Binder edits along a beta strand of an acyl-CoA thioesterase

A binding site built around a beta strand poses a mixed chemical problem. Its backbone needs hydrogen-bond partners in register, while its side chains present polar and nonpolar groups close together. The target here is an acyl-CoA thioesterase from Planctomycetia, and the starting binder is a 74-residue miniprotein. All structures and effects on binding described below come from computation, with no experimental measurement behind them.

Target sequence: MDDQPHVVRFRVQYCDTDQMKTYYNARVLEWFEFGRTEFLRALGKPYRLWEAEGVMLPIHEAHIQFDGPAQYDDLLRMTTVLSRPSRARFRFDNRIVHDATDEPVCHGYTVHVVVDSRGRAIRPPTWMADLAVGERG

Starting binder sequence: SLSREDIVFTIDVYPEGKFWAGLLKALNKKTGKVLKSSITVIKKSDIPKEELEEYIVKPMQKEAEEFAEELVKQ

This is the structural model for those sequences.
Amino acid sequence: MDDQPHVVRFRVQYCDTDQMKTYYNARVLEWFEFGRTEFLRALGKPYRLWEAEGVMLPIHEAHIQFDGPAQYDDLLRMTTVLSRPSRARFRFDNRIVHDATDEPVCHGYTVHVVVDSRGRAIRPPTWMADLAVGERG
Amino acid sequence: SLSREDIVFTIDVYPEGKFWAGLLKALNKKTGKVLKSSITVIKKSDIPKEELEEYIVKPMQKEAEEFAEELVKQ
């Protein structure tokens, strides 16, 4: 199914947490990056190959809601869904929960424009456009 | 147990590298504890400083009311 979410699991690292034994808010964007990187890897198009072709996915906009705590060594599960808010933009929606309990940790999205190594917008790869069938208009 | 009058909000808007950032916190007025929060970032090249009210503050104010409704419901 073209709209099925991609799922990854990861453990909270010690460097992700502060003295209160919960994750730093800024680390969530790095977790979102992991999710979309693994999404592309699972499709056989790891980000490393895109970079070798001069293609990049910088963040244009992001939003994060923090739903609950997570501590060092907790196993988290992230779902990632790709959509097309416009012809030029790709959106990844992410939801992170505790793997064992489904208790929410955080959720949000990132919006990207595909660029070359000089920062110029380029046409998205066809396979990426084909997977994001729910164009918003 | 938690009433709407016990919840206060802060919205902090600040530059962060190439982004404008907004941080929304809902706090328990009596304890000072953060009950819920969110962050929005938007690339500076996409919105000028004078438009931060429209693109960050107002959407976060709407989000704050949604947080209040969720928190009181519990």

At the start, the binder's third strand pairs with the target: binder Ser37, Ile39, Val41 and Lys43 form backbone hydrogen bonds with target Phe66, Ile64, Ala62 and His60, respectively. Binder Lys36, loop residue Asp46 and helix residue Glu63 add polar contacts. Each round edits the running best, initially this design.

Round 1. Relative to the running best, K36G/E63Y/F67G makes the predicted interaction much weaker. Beforehand, binder Lys36 forms a salt bridge with target Asp67, while the helix residues Glu63 and Phe67 hydrogen-bond to target His63 and Gln65 and rest against Gln65, respectively. The variant cannot be placed reliably on the target. Removing these side chains together plausibly strips the strand pairing of support, and the edits are dropped.

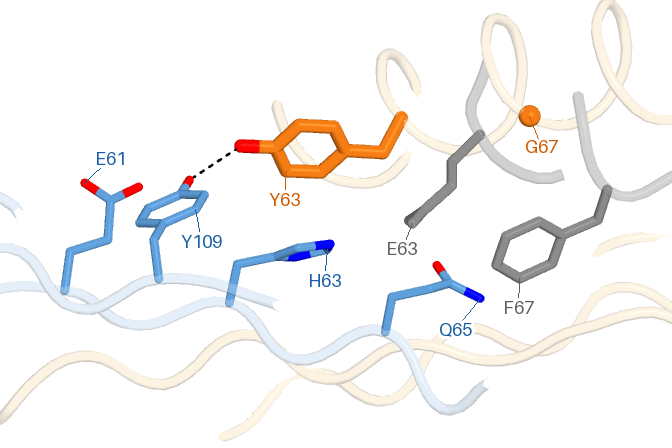
E63Y/F67G near target Glu61, His63, Gln65 and Tyr109, with old side chains gray, new ones orange and target residues blue. Throughout, dashed lines are the polar contacts of just the one model drawn; the description keeps to bonds found in a majority of the models.

Round 2. The main point about N28H/K43L/A68V is that it greatly strengthens the predicted interaction. Binder Leu43 keeps the backbone bond to target His60 and now also lies against that residue, suggesting that a branched hydrocarbon suits the histidine ring. Binder positions 28 (second strand) and 68 (helix) make no lasting target contact before or after, but may still contribute. The gain comes even though binder Lys36 trades its salt bridge for a hydrogen bond to target Gln65, and binder Phe19 loses touch with target Ile59. This becomes the running best.

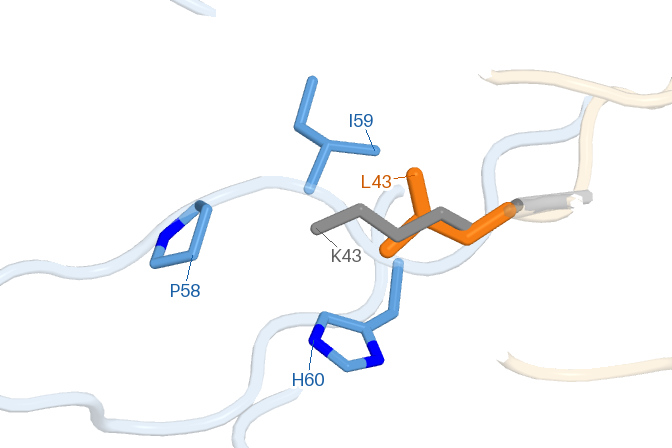
K43L beside target Pro58, Ile59 and His60.

Round 3. I39V/L43Y/E63S on the target: a large predicted impairment. The edits shorten binder Ile39, which lies against target Phe66, put a bulky ring opposite target His60, and remove the carboxylate that bonds to target His63. No dependable binding geometry emerges, so the loss cannot be traced to a particular contact. The running best stays.

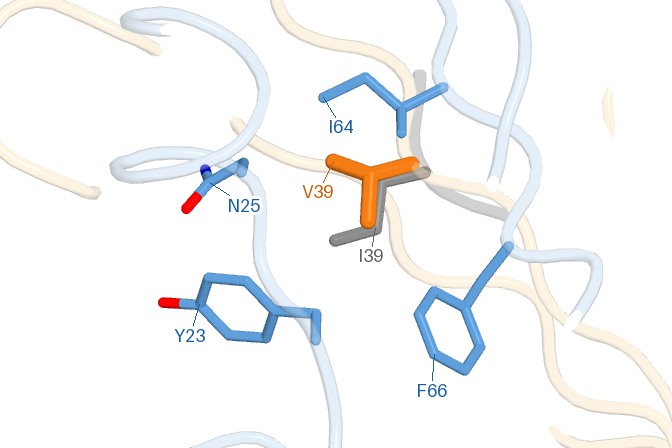
I39V with target Tyr23, Asn25, Ile64 and Phe66.

Round 4. Against the running best, V41L/M60H makes the modelled interaction stronger. Binder Leu41 keeps valine's backbone pairing and side-chain contact with target Ala62, and the new binder His60, in the helix, grazes target His63. Binder Ile39 gains contact with target Ile64, and binder Glu63 regains a hydrogen bond to target Gln65 that lapsed in round 2. Leucine may better fill the space beside the small alanine, though either edit could be responsible. Both are carried forward.

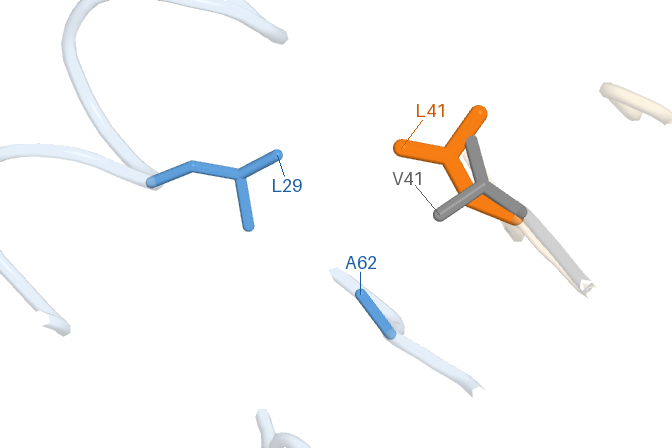
V41L beside target Leu29 and Ala62.

Round 5. What matters about I39V/D46P is that it sharply weakens predicted binding. Binder Val39 keeps its backbone bonds and its contact with target Phe66, but no longer reaches Ile64. In the binder loop, Pro46 only brushes target His60, to which Asp46 was hydrogen-bonded. Proline cannot supply that bond and also restricts the loop, either of which may be costly. Neither edit is kept.

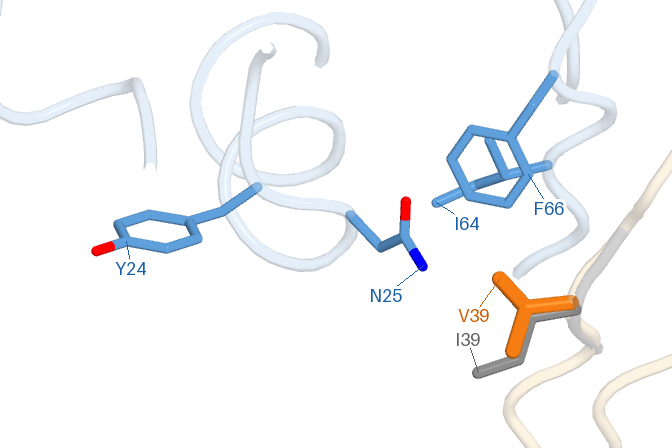
I39V with target Tyr24, Asn25, Ile64 and Phe66.

Round 6. For L43N/H60L, the prediction is an impairment. Binder Asn43 retains the contacts with target His60 and adds a hydrogen bond to the backbone of target Ile59, while binder Leu60 is as marginal a partner for target His63 as histidine was. However, binder Ile39 and Thr40 lose their hydrogen bonds to His63, and binder Ile42 leaves target Glu61. The new bond apparently fails to offset a looser middle of the strand, and the variant is set aside.

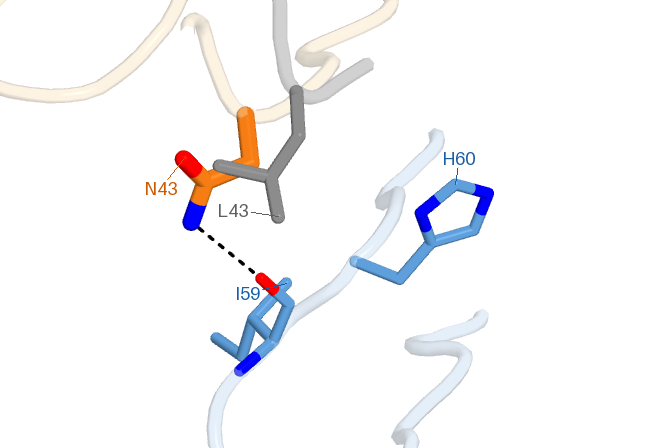
L43N next to target Ile59 and His60.

Round 7. Compared with the running best, L41T/L43E/D46N makes the computed interaction far weaker. Binder Thr41 stays paired with target Ala62 but loses the side-chain contact. Glu43 adds a hydrogen bond to target His60, and Asn46 preserves the contacts aspartate made there. The cost may lie in replacing nonpolar surface with groups that are expensive to take out of water, or in losing the charge at position 46. The edits are discarded.

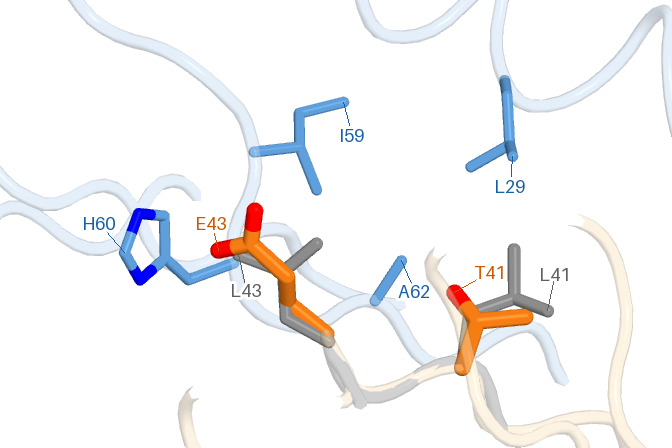
L41T/L43E among target Leu29, Ile59, His60 and Ala62.

Round 8. The finding for K25Y/L41Y/I42H is that it weakens the predicted interaction. Binder Tyr41 reaches beyond target Ala62 to Leu29 in a target helix, His42 keeps isoleucine's contact with target Glu61, and position 25, on the second strand, stays off the target. Hydrogen bonds from binder Ile39 and Thr40 to target His63, and from Lys36 to target Gln65, disappear. The larger ring at 41 may disturb the neighbouring strand contacts. The running best is unchanged.

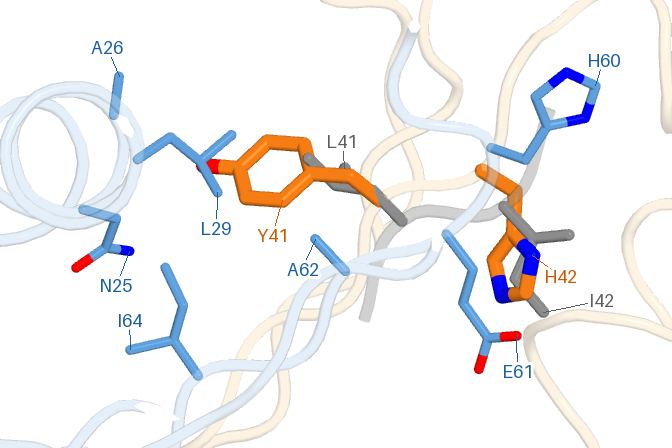
L41Y/I42H with target Asn25, Ala26, Leu29, His60, Glu61, Ala62 and Ile64.

Round 9. S37Y/D46S on the target: a large computed setback. Binder Tyr37 adds side-chain contact with target Phe66 and a hydrogen bond to the backbone of target Thr22. Ser46, however, gives up the hydrogen bond to target His60 and hardly meets it, and binder Ile39 loses target Ile64. Weaker anchoring of the loop, crowding at position 37, or both may outweigh the additions. The variant is not retained.

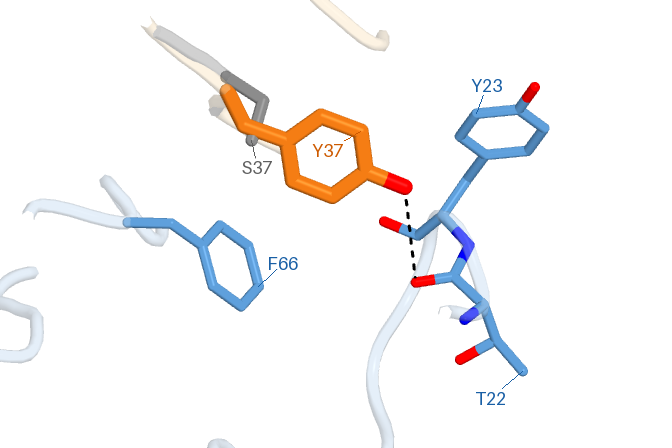
S37Y near target Thr22, Tyr23 and Phe66.

Round 10. Relative to the running best, F19M/K25I/L41K makes predicted binding much weaker. The edits replace binder Phe19, a second-strand residue intermittently in contact with target Ile59, along with the noncontacting Lys25 and with Leu41. The model finds no convincing placement for the variant. A charge in the nonpolar space by target Ala62 and Leu29 is a plausible cause, and the edits are dropped.

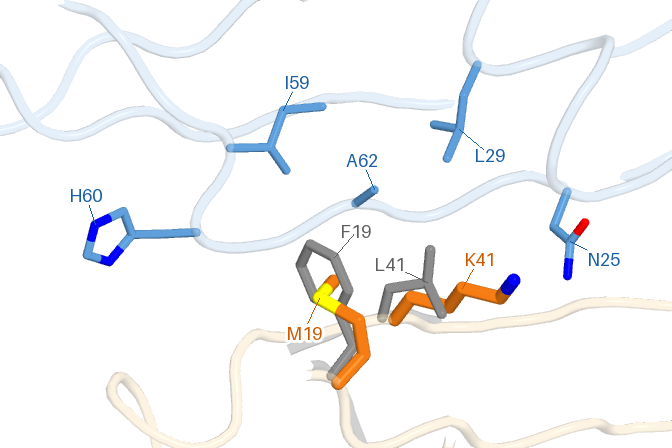
L41K/F19M laid onto the earlier design's pose, with target Asn25, Leu29, Ile59, His60 and Ala62.

Round 11. The thing to note about E16Q/L41E is that it greatly weakens the modelled interaction. Again the bound arrangement is uncertain. Binder Glu16, on the first strand, had no persistent target contact, so suspicion falls on the carboxylate replacing Leu41 opposite target Ala62. Together with round 10, this suggests that the spot accepts neither charge. The running best stands.

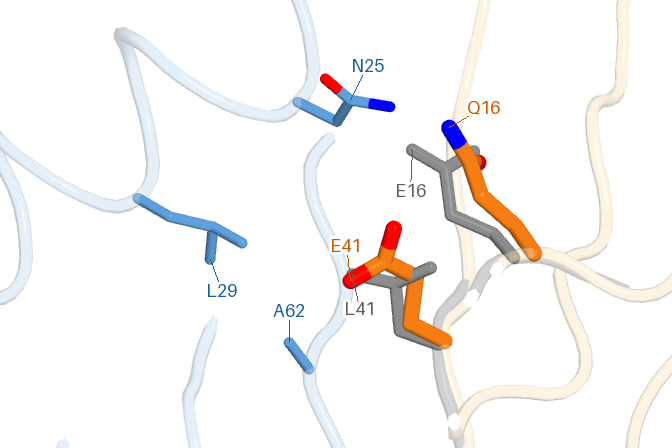
L41E/E16Q laid onto the earlier design's pose, with target Asn25, Leu29 and Ala62.

Round 12. For K25M/S38L/L43T, the prediction is a severe impairment. Binder Ser38, which sits against target Gln65, becomes larger and nonpolar, while Leu43, against target His60, becomes smaller and more polar. Position 25 was outside the interface. With no trustworthy model of the complex, contacts cannot explain the result. None of the edits is kept.

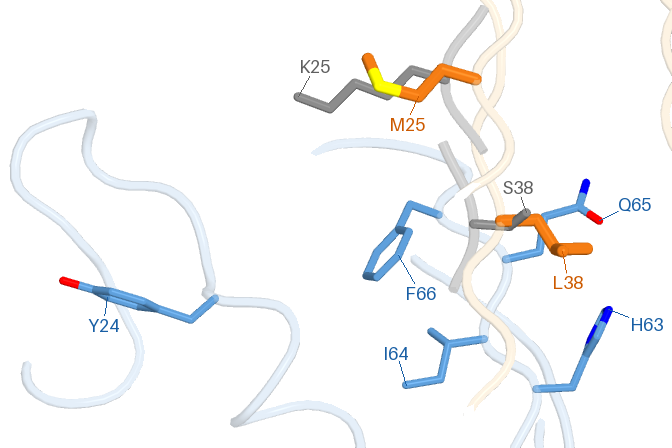
S38L/K25M with target Tyr24, His63, Ile64, Gln65 and Phe66.

Round 13. Against the running best, L41N/L43K makes the expected interaction far weaker. Binder Asn41 exchanges side-chain contact with target Ala62 for a hydrogen bond to target Asn25, while Lys43, the starting residue, still pairs with and touches target His60. The binder shifts on the target, and its Ile39 loses target Ile64. Polar replacements seem unable to seat the strand as the leucines do, and the variant is discarded.

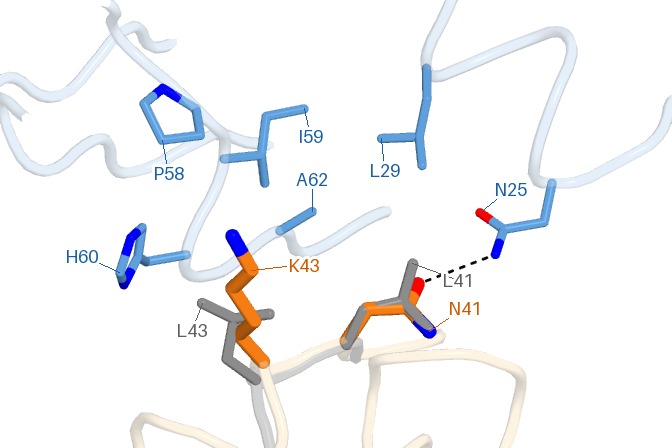
L41N/L43K among target Asn25, Leu29, Pro58, Ile59, His60 and Ala62.

Round 14. The upshot of E16H/S37I/D46S is that it markedly weakens predicted binding. Binder Ile37 adds contact with target Phe66, and binder Ile39 moves from target Ile64 to Asn25. Ser46 hydrogen-bonds to target His60 this time but lacks aspartate's broader contact, and position 16 remains off the target. As in round 9, a larger residue 37 accompanies serine at 46, so their effects cannot be separated. The running best stays.

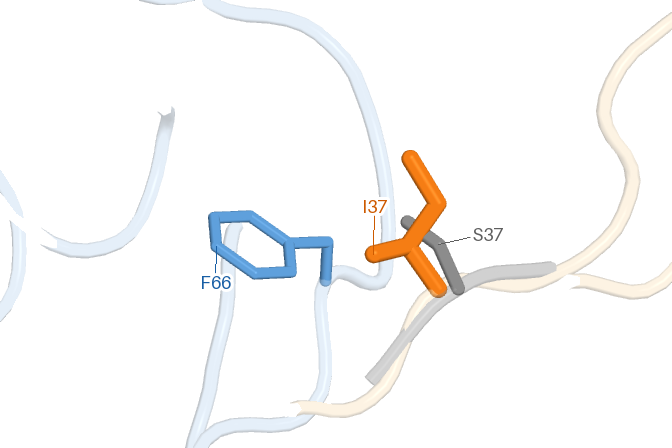
S37I beside target Phe66.

Round 15. K36N/S37Y/L43S on the target: a large predicted loss. Binder Asn36 only skims target Gln65, Phe66 and Asp67, where lysine hydrogen-bonded to Gln65, and binder Glu63 also loses its bond to Gln65. Tyr37 again lies against Phe66, and Ser43 still touches target His60. Asp46 is intact here, so enlarging residue 37 may itself be unhelpful, though the shorter side chains at 36 and 43 are also suspects. The edits are dropped.

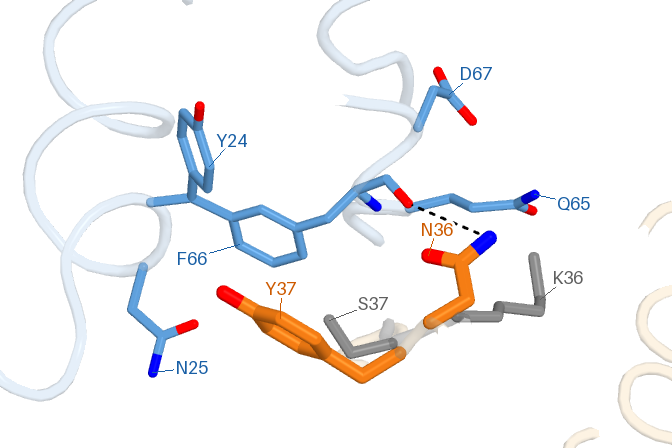
S37Y/K36N with target Tyr24, Asn25, Gln65, Phe66 and Asp67.

Round 16. Compared with the running best, L43E/H60Y makes the computed interaction weaker. Binder Glu43 again adds a hydrogen bond to target His60, and binder Tyr60 meets target His63 more fully than histidine did. Binder Lys36 switches from target Gln65 to the Asp67 salt bridge, and Ile39 from target Ile64 to Asn25. These contacts do not readily explain the decline, although a desolvation cost at 43 would fit round 7. The variant is set aside.

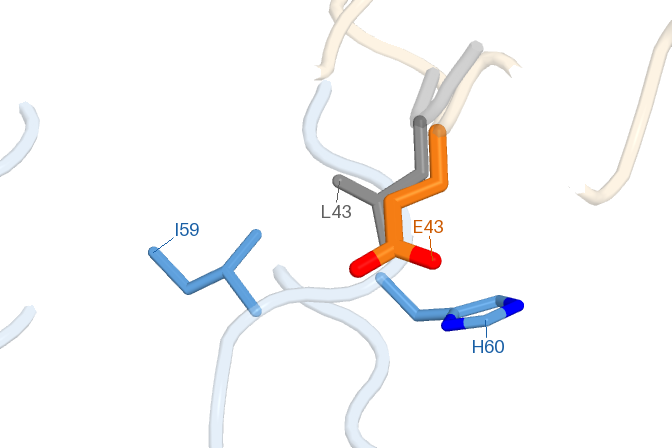
L43E next to target Ile59 and His60.

Round 17. The main point about I39L/Y55K is that it strengthens the predicted interaction. Binder Leu39 keeps the backbone bonds to target His63 and Ile64 and the contact with Phe66, while helix position 55 stays clear of the target. Binder Lys36 recovers the salt bridge with target Asp67, and binder Phe67 returns to target Gln65. Leucine's shape may let this end of the interface settle better. Its side chain no longer touches Ile64, so that contact appears dispensable and is unlikely by itself to explain earlier losses. This becomes the running best.

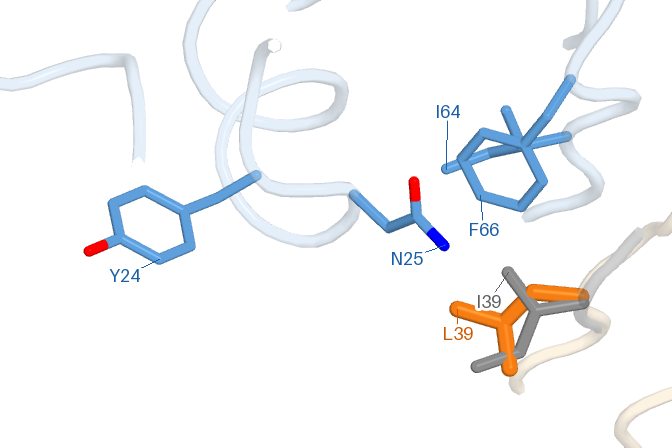
I39L with target Tyr24, Asn25, Ile64 and Phe66.

Round 18. For K36Q/S37L/L43Y, the prediction is a large impairment. Binder Gln36 rests against target Gln65 but cannot form the salt bridge with Asp67, and Tyr43 keeps leucine's contacts with target His60. Leu37 gains contact with target Phe66 as binder Leu39 loses it, suggesting competition for the same ring. Binder Glu63 and Phe67 also lose their respective hydrogen bond and contact with Gln65. The edits are not kept.

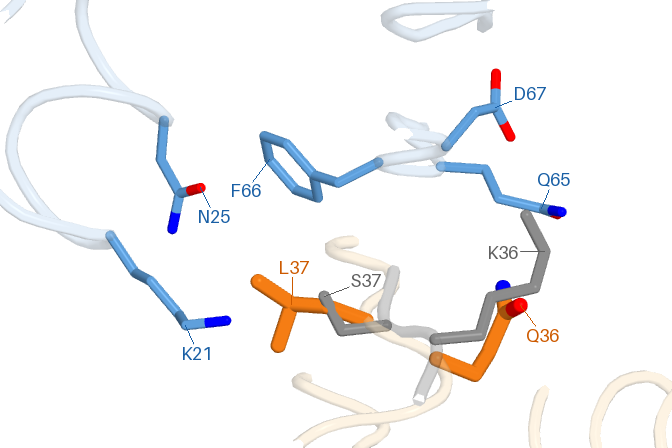
S37L/K36Q with target Lys21, Asn25, Gln65, Phe66 and Asp67.

The best design overall is that of round 17, carrying N28H/I39L/V41L/K43L/Y55K/M60H/A68V. It is predicted to bind much more strongly than the start, with a confidently modelled interface.

Final binder sequence: SLSREDIVFTIDVYPEGKFWAGLLKALHKKTGKVLKSSLTLILKSDIPKEELEEKIVKPHQKEAEEFVEELVKQ

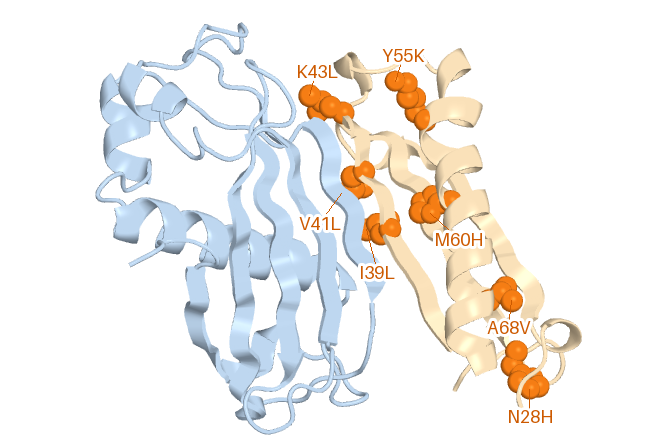
The whole final complex, with the target pale blue, the binder pale orange and side chains that differ from the start as orange spheres.

The predictions favor a binder strand paired with the target from His60 to Phe66, with leucine at binder positions 39, 41 and 43, opposite target Ile64 and Phe66, Ala62, and His60, respectively. Every edit comes with others, so these preferences are inferred from recurring patterns. Variants with polar, charged or aromatic replacements for the leucines at 41 or 43 all fare worse, even when they add hydrogen bonds, as do those with valine at 39. The final model shows Leu41 only in backbone pairing, so its side-chain role is less certain.

Around this core, the predictions favor a small serine at binder position 37, aspartate at 46 for target His60, lysine at 36 within reach of target Asp67, and glutamate at 63 for target His63 and Gln65. Binder Thr40 also bonds to His63, while Phe19, Ile42 and the pair Ser38 and Phe67 cover target Ile59, Glu61 and Gln65, respectively. The changes to avoid are bulk at 37, charge at 41, removal of the polar anchors at 36, 46 and 63, and trading the leucines for extra hydrogen bonds.